Shaping a nanobody against a DNA ligase OB-like domain

The surface this nanobody covers is built from a helix rich in leucine and glutamate, neighbouring strands that present a glutamine and a methionine, and a short helical turn holding a proline and an aspartate. It belongs to a DNA ligase OB-like domain-containing protein from Bradyrhizobium. Every structure and binding outcome described here is computed, not measured.

Target sequence: MEYANDLGHEGLVLRQRNHWIKVKPEETHDVTITGFFEGRGKHSGRLGYVTTAKGGVGSGFSDTERELLWAEAKAGRLVGQMIEVSCLEITLDGQFRHPFFVRMRPDKTVT

Starting nanobody: DVQLQASGGGSVQAGGSLRLSCVASQNISVFFSVGWYRQVPGSQRERVALIEEDRITYAGSVEGRFTISRDNAKNSIYLQMNNLKPEDSAVYYCRANFITPYWGQGTQVTVSS

Predicted structure:
Amino acid sequence: MEYANDLGHEGLVLRQRNHWIKVKPEETHDVTITGFFEGRGKHSGRLGYVTTAKGGVGSGFSDTERELLWAEAKAGRLVGQMIEVSCLEITLDGQFRHPFFVRMRPDKTVT
Amino acid sequence: DVQLQASGGGSVQAGGSLRLSCVASQNISVFFSVGWYRQVPGSQRERVALIEEDRITYAGSVEGRFTISRDNAKNSIYLQMNNLKPEDSAVYYCRANFITPYWGQGTQVTVSS
Repeated sequence: MEYANDLGHEGLVLRQRNHWIKVKPEETHDVTITGFFEGRGKHSGRLGYVTTAKGGVGSGFSDTERELLWAEAKAGRLVGQMIEVSCLEITLDGQFRHPFFVRMRPDKTVT
Repeated sequence: DVQLQASGGGSVQAGGSLRLSCVASQNISVFFSVGWYRQVPGSQRERVALIEEDRITYAGSVEGRFTISRDNAKNSIYLQMNNLKPEDSAVYYCRANFITPYWGQGTQVTVSS
């Protein structure tokens, strides 16, 4: 089995048989929701994505989460809530790269 | 809207056991915390047991006697109560916290000496 180390890539790249496996661990960040948008298509009538100071987050929500968060958004309780987001990295401009919603953090939300 | 239905209360002699159940209308895995509280008339609700993420905590008065658990497939939270004492008599409420807490209607536990 051959391991290939390509300098300049995002961390160590492992080659197993005929495909490459990226092993760079994702980062997690706690961020505050600054806004929200309704979803499209199958997510019409539920949450599409939220906005944060580090960019928009539109992946990682379960169907249940999209429904509950949209109801909270319409009730005026979503902006200001703390969320945990995983991402590949934070860019030099302070923006998420490949963000993924993990969970709500009501334990960290200032009330 | 999230609905929680608590059941399993009843009357037992001191030293006995009861198992409380709480069924949620929504997938319980989405909540940051789930747990059990109890209240006697005229007092504030007191925390009995919580699951927050992967951590479980108990009130000191019940530690070693009560066990909280959950079953995500059944959207259910349980409280196994062993070696019950008269001071455990209360209305027991389940609670789930997402953005704001949601409460069950409660189930009465009465322990006679």

Residues are numbered sequentially along each chain, not by an antibody scheme. At the start, the nanobody's first binding loop, CDR1, meets target Thr64, Glu65, Pro106 and Asp107, while Glu53 of CDR2 pairs with target Arg105. CDR3 covers target Leu68, Leu69, Glu72, Gln81 and Met104. Each mutant is compared with the parent sequence, meaning the best design so far.

The first mutant has arginine in place of Thr100 in CDR3, and it comes out far ahead in the prediction. The threonine only grazes target Arg77, whereas the longer, positive arginine forms a salt bridge with target Glu72. Binder Phe98 and Ile99 also gain contacts with target Glu65 and Leu78, respectively. These gains appear to outweigh placing a positive charge near Arg77. Arg100 joins the parent sequence.

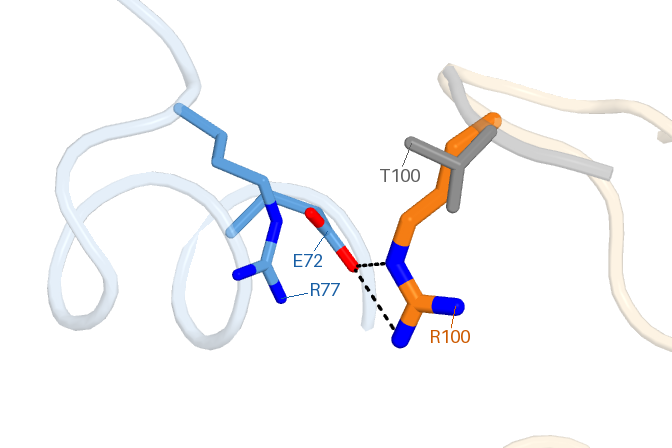
Arginine in place of Thr100, with the old side chain gray, the new one orange, and target Glu72 and Arg77 blue. Each close-up shows one of several predicted models, with close polar atoms joined by dashes; the text counts only contacts that most of the models share.

Lysine in place of Ile99, one position earlier, comes out far behind in the prediction. The isoleucine nestles among target Glu72, Leu78, Gln81 and Met104, but the mutant cannot be placed reliably on the target. Although Glu72 offers an opposite charge, this partly nonpolar site probably cannot repay the cost of stripping water from a lysine. Ile99 stays.

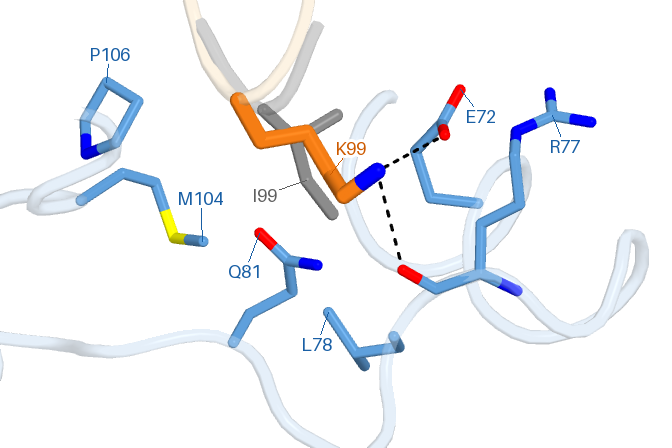
Lysine in place of Ile99, shown with target Glu72, Leu78, Gln81 and Met104.

With leucine in place of Phe98 in CDR3, the mutant comes out ahead in the prediction. Leucine keeps the ring's contacts with target Leu68, Leu69 and Met104 and gives up the one with Glu65. A smaller aliphatic side chain may fit this hydrophobic patch more comfortably. Leu98 is carried forward.

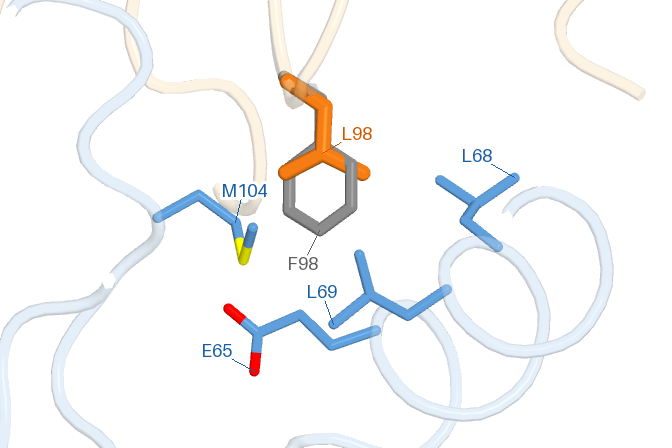
Leucine in place of Phe98, beside target Glu65, Leu68, Leu69 and Met104.

Valine in place of Leu98 comes out behind in the prediction. It still touches target Leu68 and Met104 but loses Leu69, and binder Gln26 loses its contact with Leu68. One carbon shorter than leucine, valine seems too short to span the patch, and the parent sequence keeps Leu98.

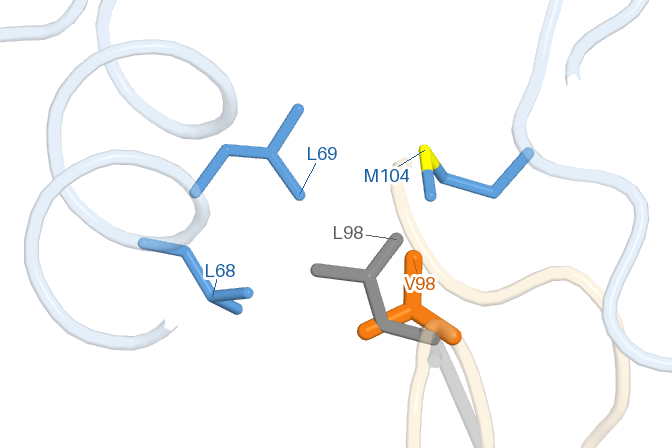
Valine in place of Leu98, beside target Leu68, Leu69 and Met104.

Next is arginine in place of Ile99, which comes out far behind in the prediction. In the parent sequence, isoleucine rests against target Glu72, Arg77, Gln81 and Met104; with arginine, no dependable complex emerges. As with lysine, a long positive side chain is probably hard to house here, particularly near Arg77. The mutation is dropped.

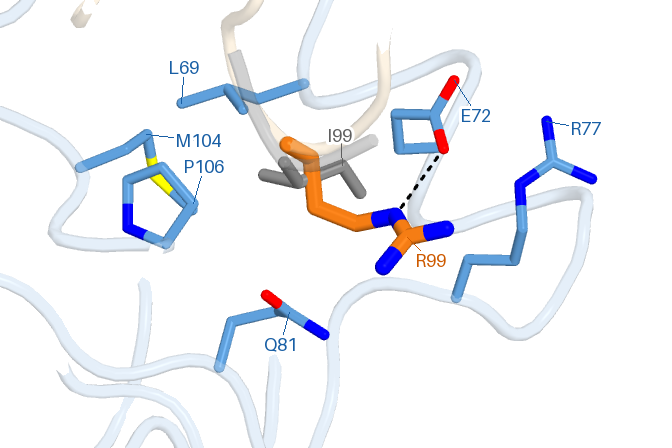
Arginine in place of Ile99, shown with target Glu72, Arg77, Gln81 and Met104.

In CDR1, leucine in place of Phe32 comes out far behind in the prediction. The ring lies against target Arg105, Pro106 and Asp107, while leucine meets Met104 and Pro106. Binder Glu53 switches its salt bridge from target Arg105 to Arg103, and binder Asn97 loses touch with Pro106. Aromatic rings often stack well on proline, so Phe32 may help position this whole side of the interface. It is retained.

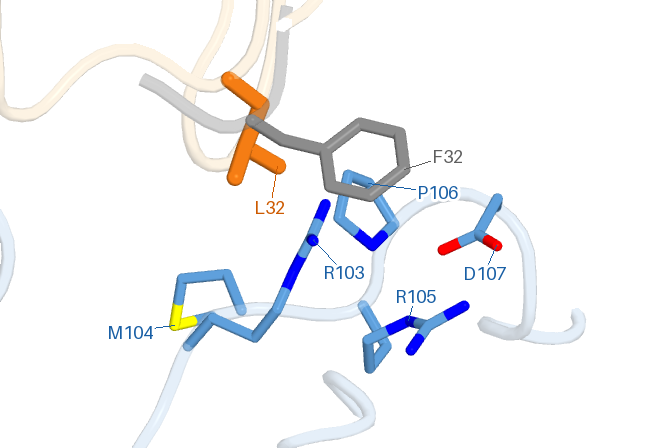
Leucine in place of Phe32, with the target stretch from Arg103 to Asp107.

A double mutant in CDR3, with lysine in place of Ile99 and arginine in place of Tyr102, comes out far behind in the prediction. It removes both the isoleucine's packing and the tyrosine's hydrogen bond to target Glu72, and it yields no trustworthy placement. Lys99 alone already has that effect, so the contribution of Arg102 cannot be judged. Neither is kept.

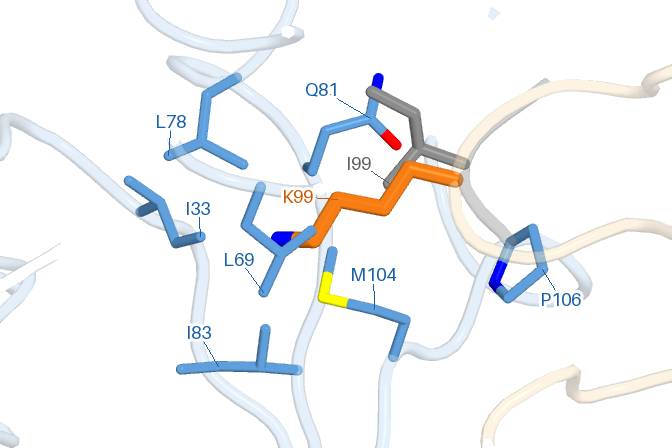
Lysine in place of Ile99, with the mutant laid onto the earlier design's pose near target Leu69, Leu78, Gln81 and Met104.

Leucine in place of Asn97, together with threonine in place of Ile99, comes out ahead in the prediction. Leu97 touches target Pro106 as the asparagine does, but offers it a nonpolar surface. Thr99 gives up contact with target Arg77 and Met104, stays against Glu72 and Gln81, and adds a hydrogen bond to Glu72 and a backbone hydrogen bond to Gln81. Either CDR3 mutation, or both, could explain the gain, and both enter the parent sequence.

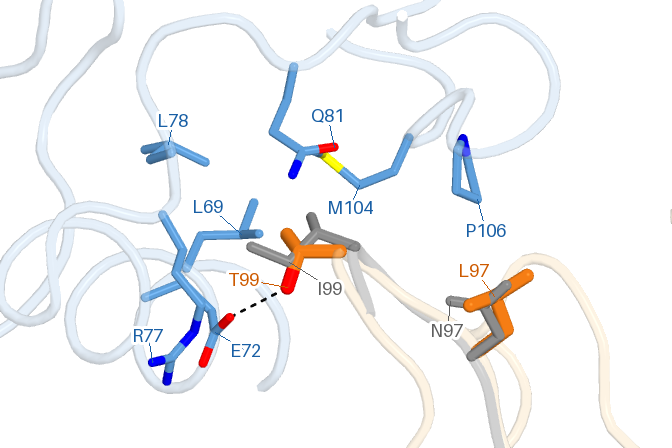
Leucine in place of Asn97 and threonine in place of Ile99, with target Glu72, Gln81, Met104 and Pro106.

Valine in place of Thr99 comes out about level in the prediction. Similar in shape but without a hydroxyl, valine keeps the packing against target Glu72 and Gln81 and loses both hydrogen bonds. This suggests that a compact, branched shape matters more here than those bonds. Thr99 remains.

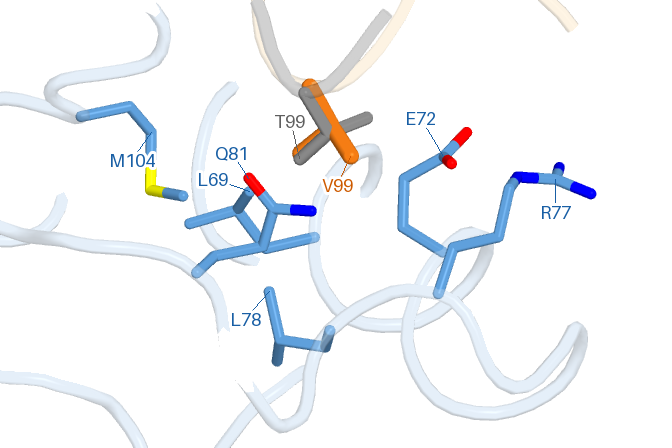
Valine in place of Thr99, shown with target Glu72 and Gln81.

With tryptophan in place of Gln26 and leucine in place of Phe32, both in CDR1, the mutant comes out far behind in the prediction. In the parent sequence, Gln26 touches target Thr64 and Leu68, and Phe32 covers Pro106 and Asp107. The mutant's placement is too uncertain to read contacts from. Leu32 is costly by itself, which leaves the tryptophan's effect unknown, and both are discarded.

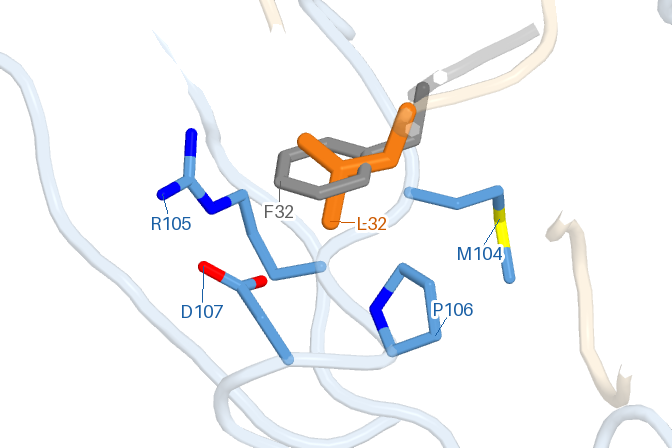
Leucine in place of Phe32, beside target Met104, Arg105, Pro106 and Asp107.

Another CDR1 pair, lysine in place of Gln26 and serine in place of Asn27, comes out roughly even with the parent sequence in the prediction. Both positions still touch target Thr64, and Lys26 trades the Leu68 contact for a salt bridge with target Glu67. The trade may simply balance out, since a salt bridge must compete with water. Neither mutation is adopted.

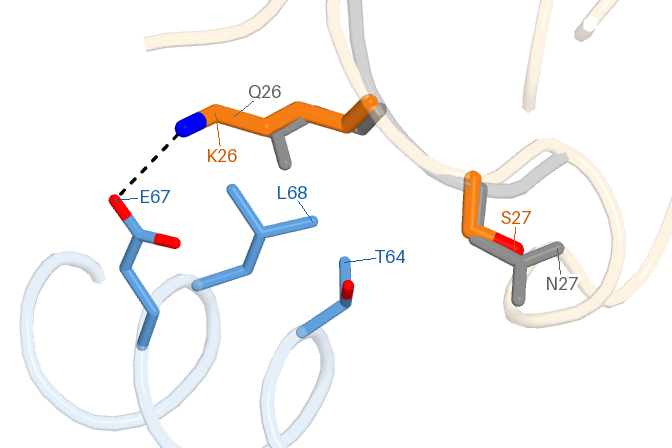
Lysine in place of Gln26 and serine in place of Asn27, with target Thr64, Glu67 and Leu68.

Isoleucine in place of Phe32 comes out far behind in the prediction. It keeps target Pro106, loses Asp107, and picks up Arg103 and Met104. Binder Glu53 again shifts from target Arg105 to Arg103, and binder Thr99 loses its backbone hydrogen bond to Gln81. Two aliphatic replacements now disturb the interface similarly, suggesting that hydrophobicity cannot substitute for the ring. Phe32 stays.

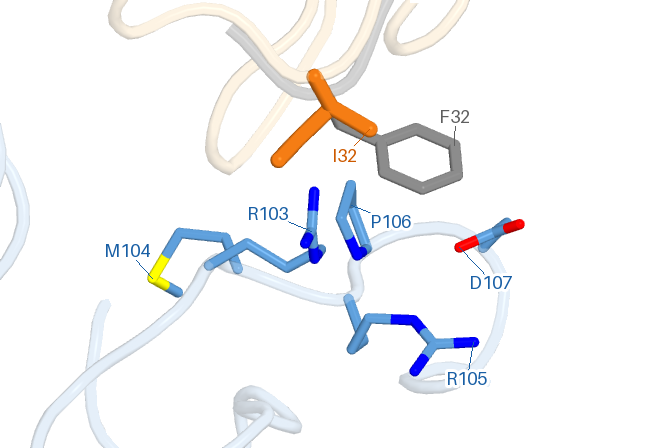
Isoleucine in place of Phe32, with the target stretch from Arg103 to Asp107.

Serine in place of Asn27, combined with aspartate in place of Thr57 in CDR2, leaves the prediction about unchanged. The shorter serine only brushes target Thr64, against which the asparagine rests, and position 57 has no lasting target contact with either side chain. The parent sequence stands.

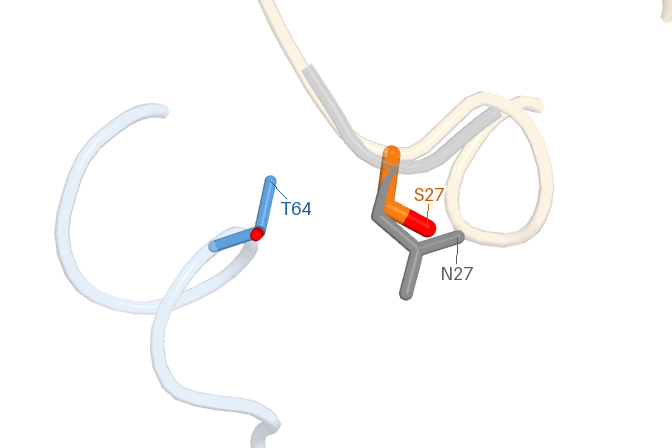
Serine in place of Asn27, beside target Thr64.

Back in CDR3, glutamate in place of Leu97 with isoleucine in place of Thr99 comes out behind in the prediction. Glu97 still touches target Pro106, but sets a charge against its nonpolar ring. Ile99 regains target Arg77 and Met104 while losing the hydrogen bonds to Glu72 and Gln81. Because valine loses those bonds at no clear cost, the glutamate's charge or the isoleucine's extra bulk is the likelier cause, though the two cannot be separated. Leu97 and Thr99 stay.

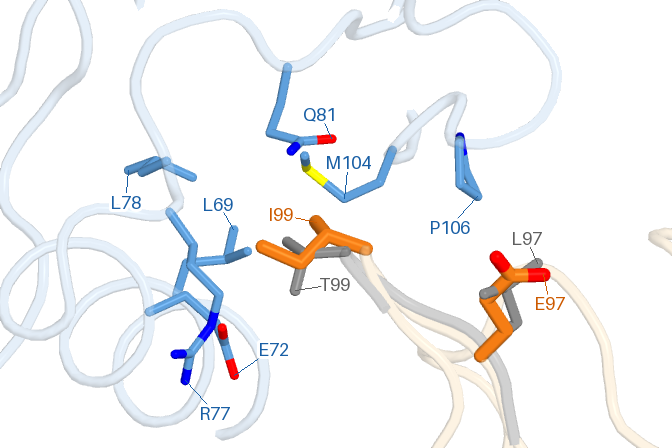
Glutamate in place of Leu97 and isoleucine in place of Thr99, with target Glu72, Arg77, Gln81, Met104 and Pro106.

On its own, serine in place of Asn27 comes out about level in the prediction. The contact with target Thr64 fades again, so it probably contributes little. Asn27 is kept.

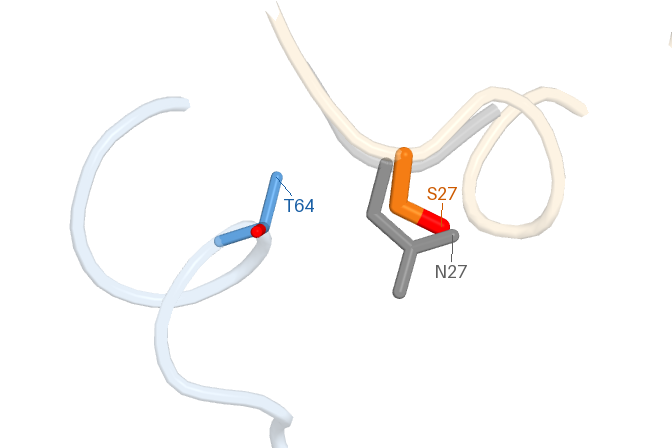
Serine in place of Asn27, shown with target Thr64.

The single mutant with aspartate in place of Thr57 roughly ties with the parent sequence in the prediction. Neither side chain touches the target consistently, which probably explains why the added charge makes so little difference. Thr57 remains.

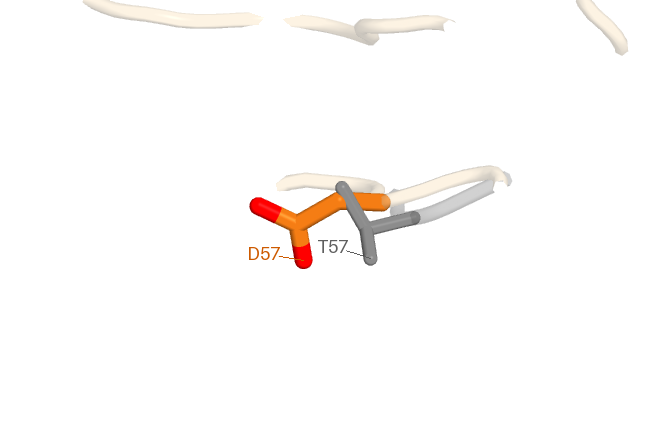
Aspartate in place of Thr57, with no target residue near enough to be drawn.

Lysine in place of Thr99 comes out far behind in the prediction. Threonine fits against target Glu72 and Gln81 and hydrogen-bonds to both, whereas the mutant has no reliable position on the target. Once again, the site seems unable to house a long positive side chain, and Thr99 is retained.

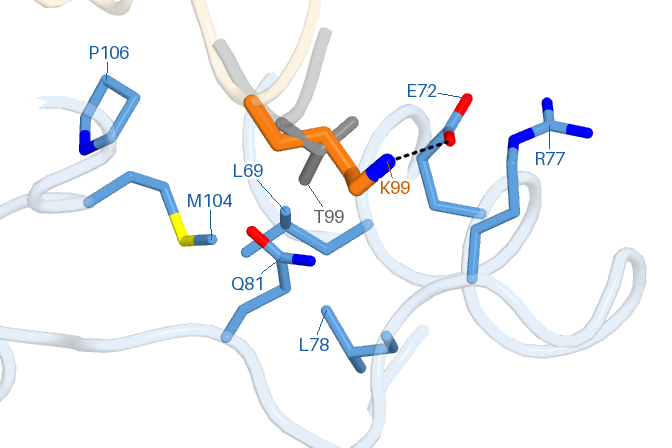
Lysine in place of Thr99, shown with target Glu72, Arg77, Gln81 and Met104.

The best design overall carries four neighbouring CDR3 mutations: Leu97, Leu98, Thr99 and Arg100. It comes out far ahead of the starting nanobody in the prediction, and its interface is modelled with confidence.

Final nanobody: DVQLQASGGGSVQAGGSLRLSCVASQNISVFFSVGWYRQVPGSQRERVALIEEDRITYAGSVEGRFTISRDNAKNSIYLQMNNLKPEDSAVYYCRALLTRPYWGQGTQVTVSS

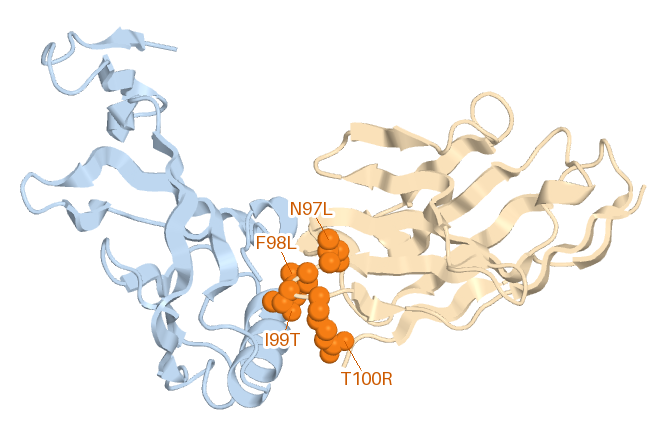
The whole final complex, with the target pale blue, the binder pale orange, and the side chains that differ from the start as orange spheres.

Against this target, the predictions favor a binder anchored by CDR3 and one aromatic ring in CDR1. They prefer phenylalanine at position 32, over target Pro106 and Asp107, and leucine at 98, spanning target Leu68, Leu69 and Met104. Position 99 suits a compact threonine or valine beside target Glu72 and Gln81, and position 100 an arginine that pairs with Glu72. Leucine at 97 is compatible with target Pro106, though its own contribution is never isolated, while the mutations tried at 27 and 57 matter little. The predictions argue against shortening position 98 to valine and, most strongly, against leucine or isoleucine at 32 and lysine or arginine at 99.